# Tuning a nanobody against the antiterminator Rof

A methionine near the end of a helix marked the binding site on the target, the transcriptional antiterminator Rof from Gammaproteobacteria. Beside it lay a short loop, strands carrying aliphatic and charged side chains, and a second, largely polar loop. The binder was a 122-residue nanobody. All structures and binding effects described here were computed, and none was measured.

Target sequence: MSSDYTPIACALHDEYEIAVMHLQPLHLCWKEVDGSRGEADVLPVDIEVKNGEEFLVVKLKQADAVKHIRLDRIVSHK

Starting nanobody: QVQLQESGGGSVQPGGSLTLSCAASGYLSSFDIVGWFRQAPGKENEGVAAINIASGGATYADSVKGRFTISRDNAKDTVYLRMNSLKPEDTAIYYCASADYDEALGKWIPYWGQGTQVTVSS

Folding the sequences together gives this model.
């Protein structure tokens, strides 16, 4: 059930926007939909809105694919 | 090694406009993100705008929203920063930048060009 999205605080959203604008790598820890956890050093490249939900768009390393991580599923960032 | 080259800087009066260009030495479509930074003398670098190359999605600093527009042209392998309503506080060296993952260091490494001077005289 994907309808459980909770918007994050404006200040935290601003931190992700600043990271995008500053090409600032992040060490993210997040929850996947299946209950597993992801953890990686990422390059944030965008914030996208899809169906009223906000996602951090990241590159996990020099791979071809980006990953979309819903903002409310991010557990930590450094 | 891919390089970024800024151009289009110059001197303008307050309220004027300039467009900066950032030419990639390789295919722009191979980049994930390109950003514009600026640094005034004695100040820290400030992120100004960034563009997601795949989507065209743009992010702007509050200080430039509504005045600056970032865009890309994959056919010309160039990112642009159109700057309108320029103010004396926009005076800075402007750099375009990206980042690559360095396998040997195991981390993302930013890189940028040599910069182009923008001066807004009052």
């Amino acid at each position: 059930m994907s309808s459980d999205y909770t918007p994050i605080a404006c200040a935290l959203h601003d931190e992700y926007e600043i990271a995008v604008m500053h090409l600032q790598p992040l060490h993210l820890c997040w929850k996947e939909v299946d209950g597993s956890r992801g953890e990686a050093d990422v390059l944030p490249v965008d914030i996208e809105v899809k169906n009223g939900e906000e996602f951090l768009v990241v590159k996990l390393k020099q791979a071809d694919a980006v990953k979309h991580i819903r903002l409310d599923r991010i557990v930590s960032h450094k | 090694q891919v390089q970024l080259q800024e151009s289009g800087g110059g001197s303008v009066q307050p309220g004027g406009s300039l467009t900066l260009s950032c030419a990639a030495s390789g295919y722009l479509s191979s980049f994930d993100i390109v950003g514009w930074f600026r640094q005034a003398p004695g100040k820290e670098n400030e992120g100004v705008a960034a563009i997601n190359i795949a989507s065209g999605g743009a992010t702007y600093a509050d200080s430039v929203k509504g005045r600056f527009t970032i865009s890309r042209d994959n056919a010309k392998d160039t990112v642009y920063l159109r700057m309108n309503s320029l103010k004396p506080e926009d005076t800075a060296i402007y750099y375009c930048a990206s980042a690559d993952y360095d396998e040997a260091l195991g981390k993302w490494i930013p890189y940028w060009g040599q910069g182009t001077q923008v001066t807004v005289s009052s």

Residues were numbered sequentially along each chain, without an antibody numbering scheme. Every mutation was made in the nanobody, on the current lead, meaning the best design up to that point.

## 1. D32T and G106Y

The pair D32T and G106Y tended to leave predicted binding alone. In CDR1, Asp32 had formed a salt bridge with target Lys59. Threonine replaced this with a hydrogen bond and added packing against target Val45, perhaps an even trade. In CDR3, Gly106 had grazed target Asp41, while tyrosine found no lasting partner. The starting design remained the lead.

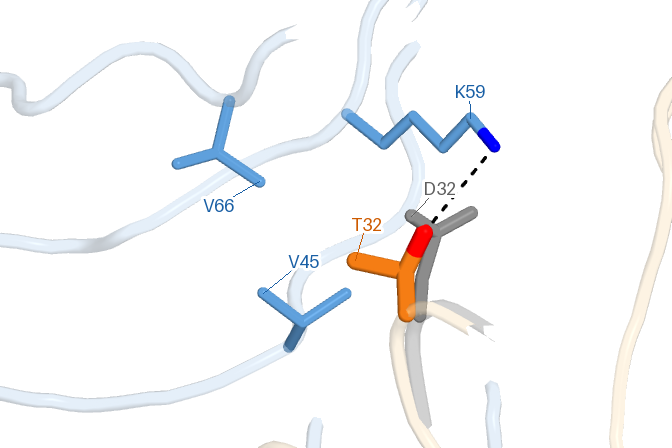
D32T near target Val45, Lys59 and Val66, with the old side chain gray, the new one orange and target residues blue. In every panel, a dashed line is a polar contact in that particular model; the discussion ignores those that don't recur across predictions.

## 2. D32Y and G106N

Under D32Y and G106N, predicted binding was better. Tyr32 gave up the salt bridge but lay against target Lys59, Asp64 and Val66 and hydrogen-bonded to the Asp64 backbone. A ring can cover the hydrocarbon part of a lysine and reach farther than aspartate. Asn106 only brushed target Asp41 and Lys61, although the nearby binder residues Glu103 and Trp108 gained hydrogen bonds. Neither mutation was isolated, and both entered the new lead.

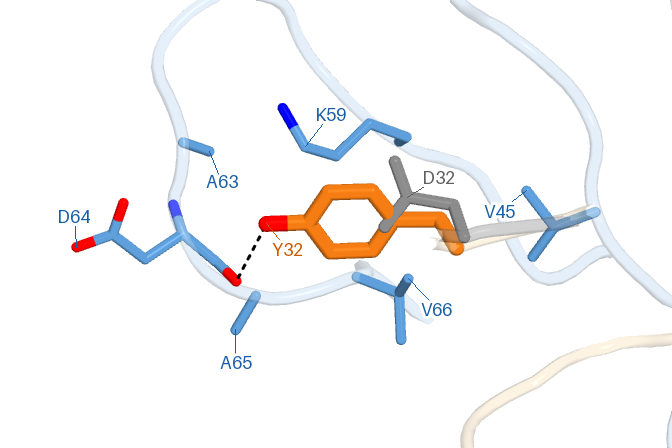
D32Y beside target Lys59, Asp64 and Val66.

## 3. Y101F

The Y101F variant looked neither better nor worse than the current lead in predicted binding. Both rings at this CDR3 position rested on target Lys61, suggesting that the hydroxyl contributed little. Binder Asn106 gained a hydrogen bond to that lysine as Trp108 lost contact with it. Tyr101 was kept.

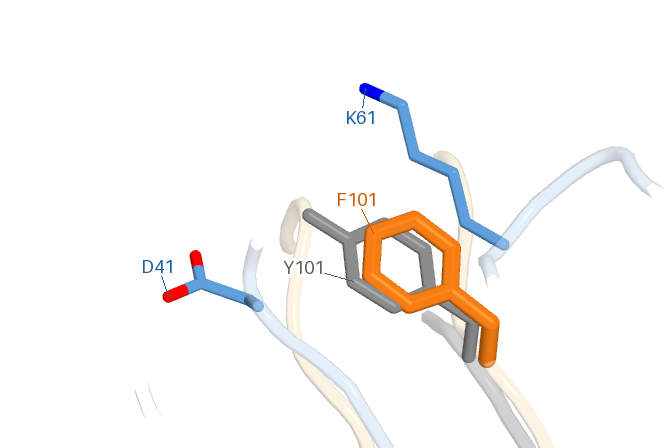
Y101F with target Asp41 and Lys61.

## 4. A50M and A99M

Together, A50M and A99M sharply worsened predicted binding. In CDR2, position 50 moved its contact from target Val20 to Met21 and Leu23. In CDR3, Met99 kept the alanine's contact with target Leu43 and added Leu23 and Pro25. However, binder Gly47 lost its backbone hydrogen bond to target His22, and binder Asn52 let go of target Asp46. The longer side chains may have propped the surfaces apart. Both alanines stayed.

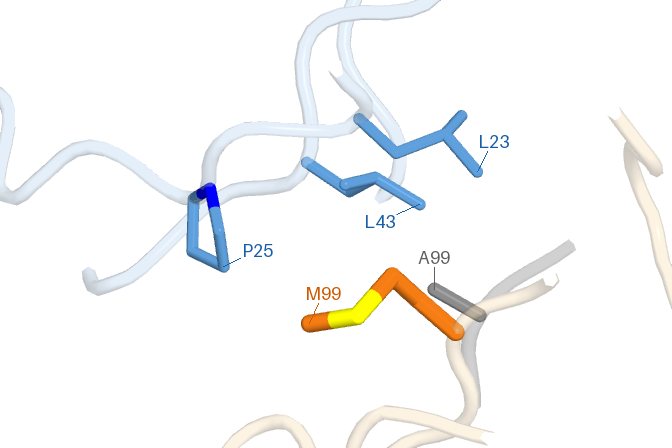
A99M facing target Leu23, Pro25 and Leu43.

## 5. I33K and T59R

With I33K and T59R, modelled binding was far worse. Ile33 in CDR1 had sat on target Val20, Leu23 and Val45. Lysine kept the latter two and hydrogen-bonded to the backbone of target Val20 and Pro44. In CDR2, Thr59 had touched target Glu17, and arginine formed salt bridges with both Glu17 and Asp46. Meanwhile, binder Ser55 lost its bond to target Asp46. The new polar contacts may not have repaid the cost of placing a charge in a hydrophobic patch. The pair was dropped.

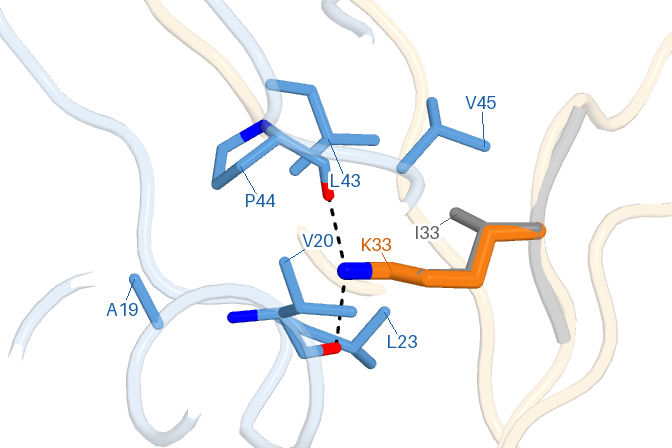
I33K among target Val20, Leu23, Pro44 and Val45.

## 6. I33W and G35V

The I33W and G35V variant looked like a much poorer binder in the predictions. No reliable placement on Rof emerged, so its contacts could not be read. Both CDR1 positions had faced target Leu23, Ile33 closely and Gly35 faintly, making crowding a plausible cause. The lead was unchanged.

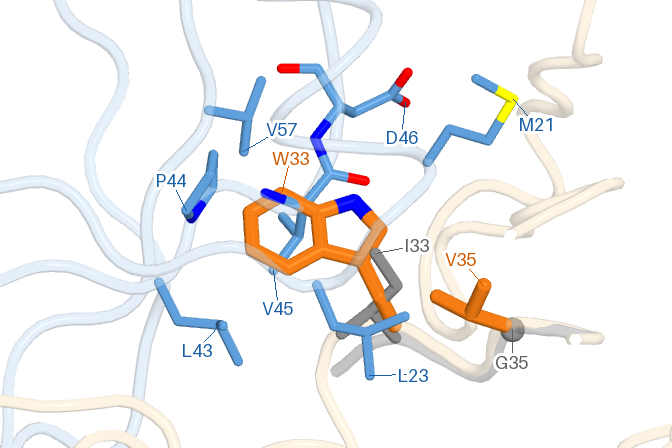
I33W and G35V overlaid on the earlier pose, near target Met21, Leu23, Leu43 and Val45.

## 7. G35L

G35L alone caused a large drop in predicted binding. Again the model could not settle on a pose. Glycine's faint contact with target Leu23 might have suggested a cavity to fill, but the space apparently could not take a branched hydrophobic side chain. The mutation was discarded.

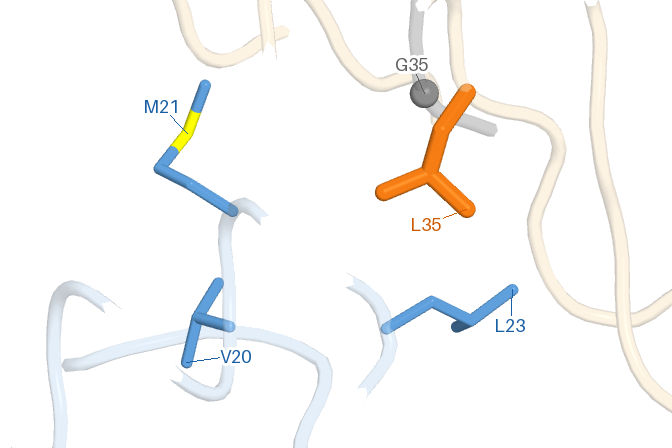
G35L with target Val20, Met21 and Leu23.

## 8. G35S

Under G35S, computed binding improved. Serine packed against target Leu23, which glycine had only skimmed, and hydrogen-bonded to the backbone of target Met21. Binder Ala50 and Thr59 also settled onto Met21, although the hydrogen bonds from binder Glu103 and Trp108 disappeared. A small hydroxyl group seemed to satisfy the target backbone without crowding it. This candidate became the lead.

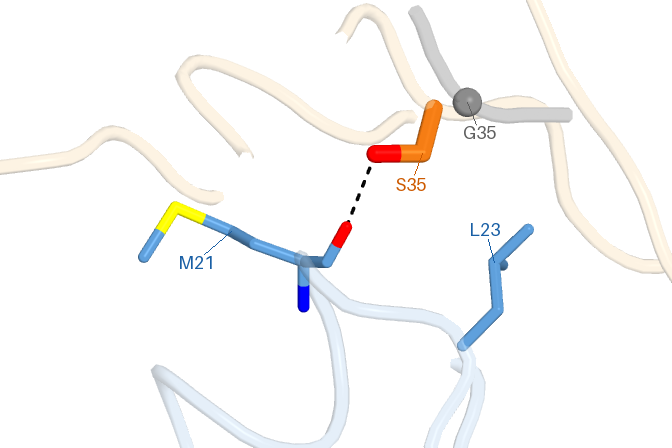
G35S beside target Met21 and Leu23.

## 9. I33T and S35Y

The I33T and S35Y variant was predicted to bind far worse than the current lead. Thr33 exchanged isoleucine's hydrophobic contacts for a hydrogen bond to target Lys59. Tyr35 still touched target Leu23 but lacked serine's bond to Met21. The nanobody shifted, and its framework residues Phe37 and Gly47 lost their hold on target His22. Bulk at 35, lost packing at 33, or both could have been responsible. Neither was retained.

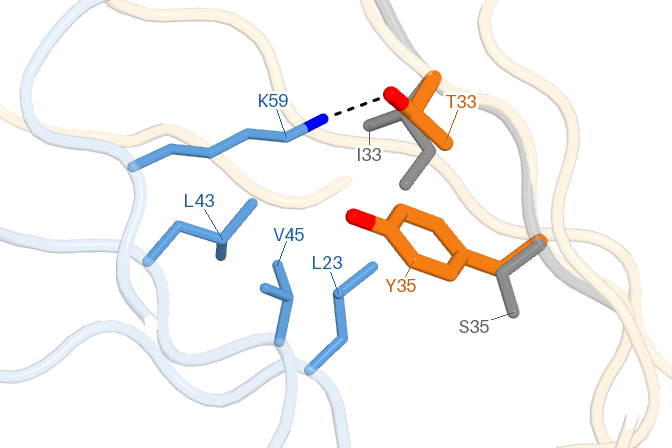
I33T and S35Y near target Leu23, Val45 and Lys59, with the old binder overlaid on the new pose.

## 10. Y32W and N52Y

Combining Y32W with N52Y greatly weakened predicted binding. No trustworthy pose was found. Tyr32 had rested on target Lys59, and Asn52 in CDR2 had packed against and hydrogen-bonded to target Asp46. Either larger ring might have disrupted the fit, but the effects could not be separated. The lead stood.

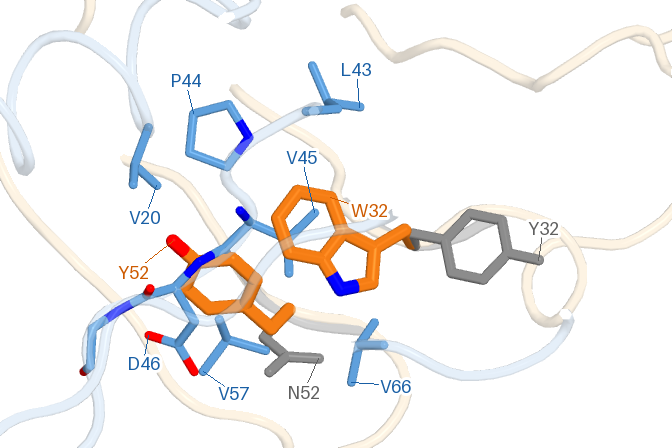
Y32W and N52Y overlaid on the earlier pose, near target Val45, Asp46, Val57 and Val66.

## 11. S35E and A99V

Under S35E and A99V, expected binding was much worse. Glu35 lost serine's hydrogen bond and hardly reached target Met21 or Leu23, while Val99 touched target Leu43 as alanine had. The pose shifted, pulling binder Ile33 off target Val20 and Val45 and breaking the bond from binder Gly47 to target His22. A carboxylate probably suited this tight, nonpolar spot poorly, though valine may have contributed. Both were set aside.

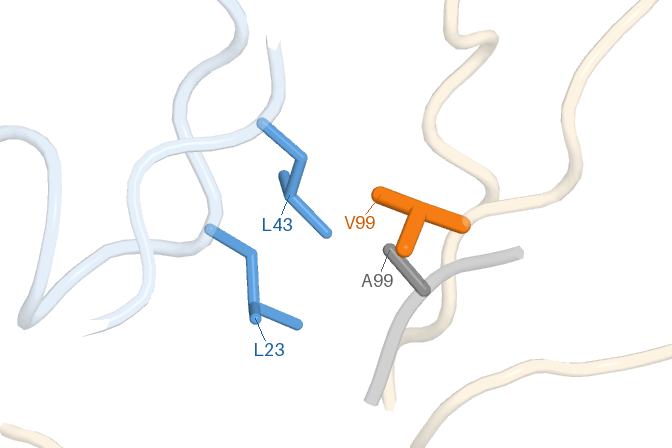
A99V with target Leu23 and Leu43.

## 12. F31I and Y101E

The F31I and Y101E variant looked like a better binder than the current lead in the model. Neither residue at CDR1 position 31 held a steady contact. Glu101 kept tyrosine's packing on target Lys61, added Gln62 and hydrogen-bonded to the Gln62 backbone. Binder Tyr32 also packed on target Val66, and binder Asn106 gained a backbone hydrogen bond to target Lys61. A closer fit along this target loop may explain the gain, but neither mutation could be credited alone. Both were carried forward.

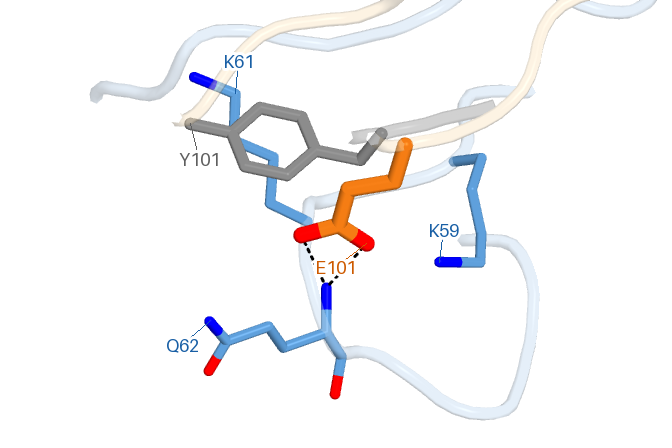
Y101E near target Lys59, Lys61 and Gln62.

## 13. Y32D and T59L

Y32D with T59L tended to worsen predicted binding. Asp32 restored the salt bridge to target Lys59 but surrendered tyrosine's contacts with Asp64 and Val66. Leu59 packed on target Val20 and Ile47, whereas threonine had touched Glu17 and Met21. Binder Asn52 switched its hydrogen bond from target Asp46 to the Val45 backbone. The salt bridge apparently did not offset these changes, and the lead was kept.

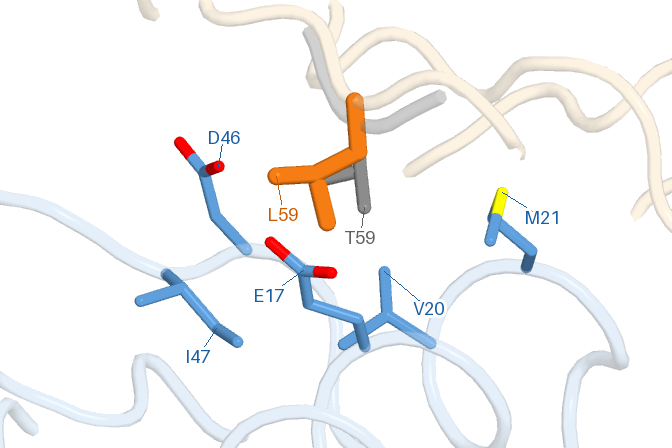
T59L among target Glu17, Val20, Met21 and Ile47.

## 14. W108I

Under W108I, predicted binding fell steeply. The variant had no dependable pose. Trp108 in CDR3 had spanned target Pro25, Val42, Leu43, Lys59, Leu60 and Lys61. Isoleucine is hydrophobic too, but probably could not replace the broad, flat indole across that surface. Tryptophan stayed.

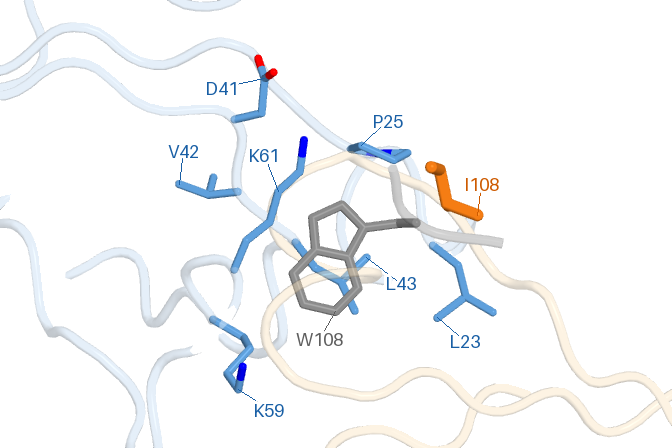
W108I overlaid on the earlier pose, near target Pro25, Val42, Leu43, Lys59 and Lys61.

## 15. Y32E

The Y32E variant was predicted to bind worse than the current lead. Glutamate touched only target Val45, formed no salt bridge with Lys59, and lost tyrosine's contacts with Asp64 and Val66. Binder Ala99 also slipped off target Leu43. This single mutation suggested that covering the surface around the lysine mattered more than offering it an opposite charge. Tyr32 remained.

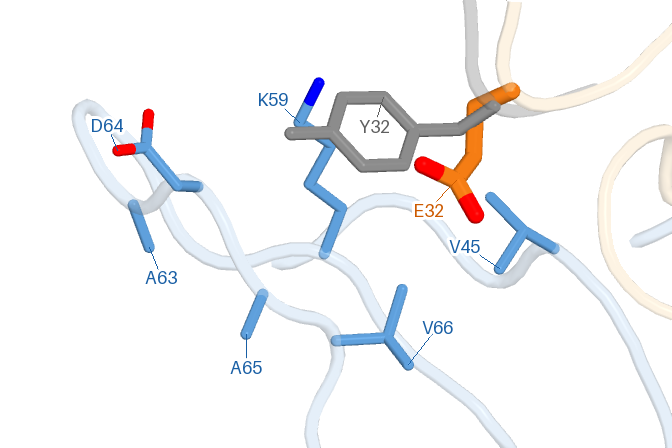
Y32E near target Val45, Lys59, Asp64 and Val66.

## 16. S35D

S35D severely reduced computed binding. Aspartate held no steady contact, losing both serine's bond to target Met21 and its packing on Leu23. Binder Tyr32 also came away from target Asp64 and Val66. A charged carboxylate is costly to bury and cannot donate a hydrogen bond as serine does, which likely explained the result. Ser35 was kept.

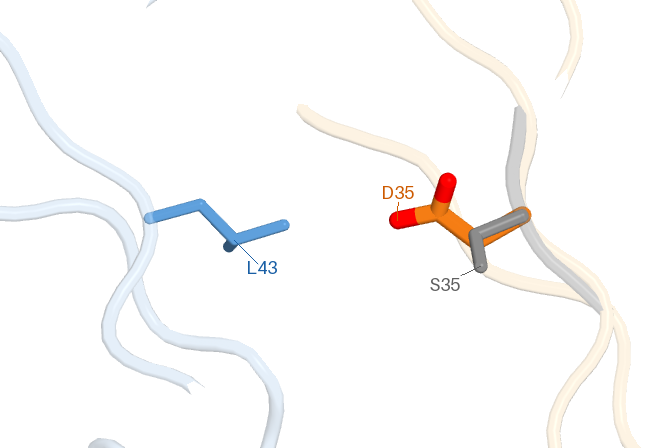
S35D with target Leu43, the old binder overlaid on the new pose.

## 17. Y32F

Under Y32F, predicted binding was essentially unaffected. Phenylalanine lacked the hydrogen bond to the target Asp64 backbone but packed against Lys59, Asp64, Ala65 and Val66. Binder Ser55 lost its bond to target Asp46. The ring therefore seemed to supply most of tyrosine's value. The lead did not change.

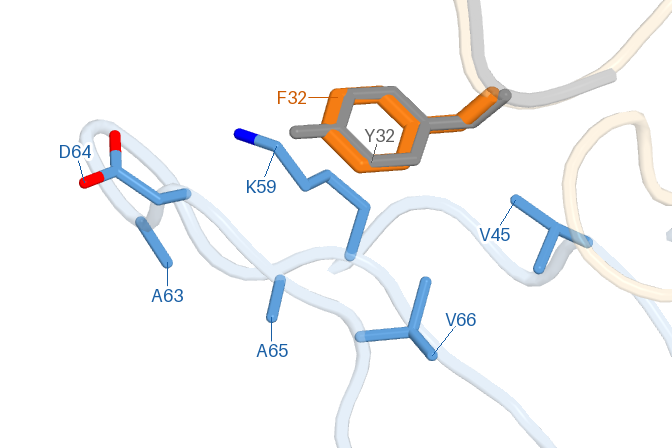
Y32F against target Lys59, Asp64, Ala65 and Val66.

## 18. E101I

The E101I variant looked level with the current lead in predicted binding. Isoleucine still packed on target Lys61, but glutamate's contacts with Gln62 vanished, as did a hydrogen bond from binder Asn106 to target Lys61. The contacts did not explain why these losses cost so little, and the result cautioned against crediting glutamate's charge for the gain in candidate 12. Glu101 was retained.

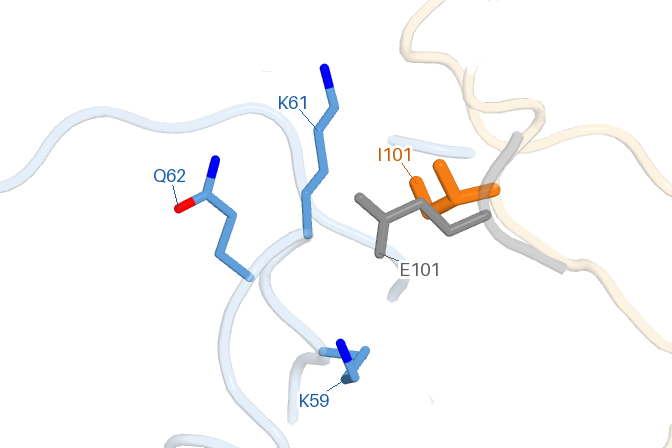
E101I near target Lys59, Lys61 and Gln62.

## The final lead

Candidate 12 was the best design overall, carrying F31I, D32Y, G35S, Y101E and G106N. Its interface was modelled with confidence, and it was predicted to bind far better than the starting nanobody.

Final sequence: QVQLQESGGGSVQPGGSLTLSCAASGYLSSIYIVSWFRQAPGKENEGVAAINIASGGATYADSVKGRFTISRDNAKDTVYLRMNSLKPEDTAIYYCASADEDEALNKWIPYWGQGTQVTVSS

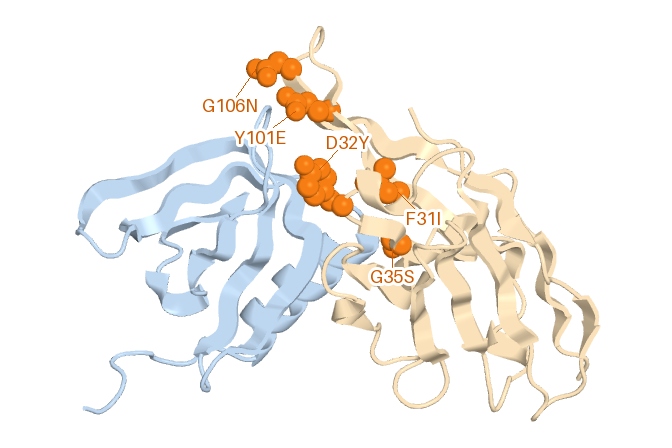
The final complex, with Rof pale blue, the nanobody pale orange and side chains that differ from the start as orange spheres.

## What Rof wanted from a binder

The predictions favored a close hydrophobic fit, with Ile33 on target Val20, Leu23 and Val45, and Trp108 spanning the surface from target Pro25 to Lys61. At binder position 35 they favored small, neutral serine, bonded to the target Met21 backbone. At 32 they favored a tyrosine or phenylalanine ring across target Lys59 and Val66 over an acidic side chain. Position 101 was permissive, accepting aromatic, acidic and aliphatic residues against target Lys61.

The final model also held target His22 through binder Phe37 and Gly47, target Asp46 through binder Asn52 and Ser55, and target Lys61 through binder Asn106. Several poorer candidates lost the bonds to His22 or Asp46, so these appeared worth preserving.

The predictions argued most clearly against bulk or negative charge at binder position 35 and against trading Trp108 for a smaller aliphatic residue. Replacing Ile33, Asn52 or Thr59, or enlarging Ala50 or Ala99, also fared poorly, though these were tested only in pairs. Added contacts, even salt bridges, were not favored when they came at the expense of the existing fit.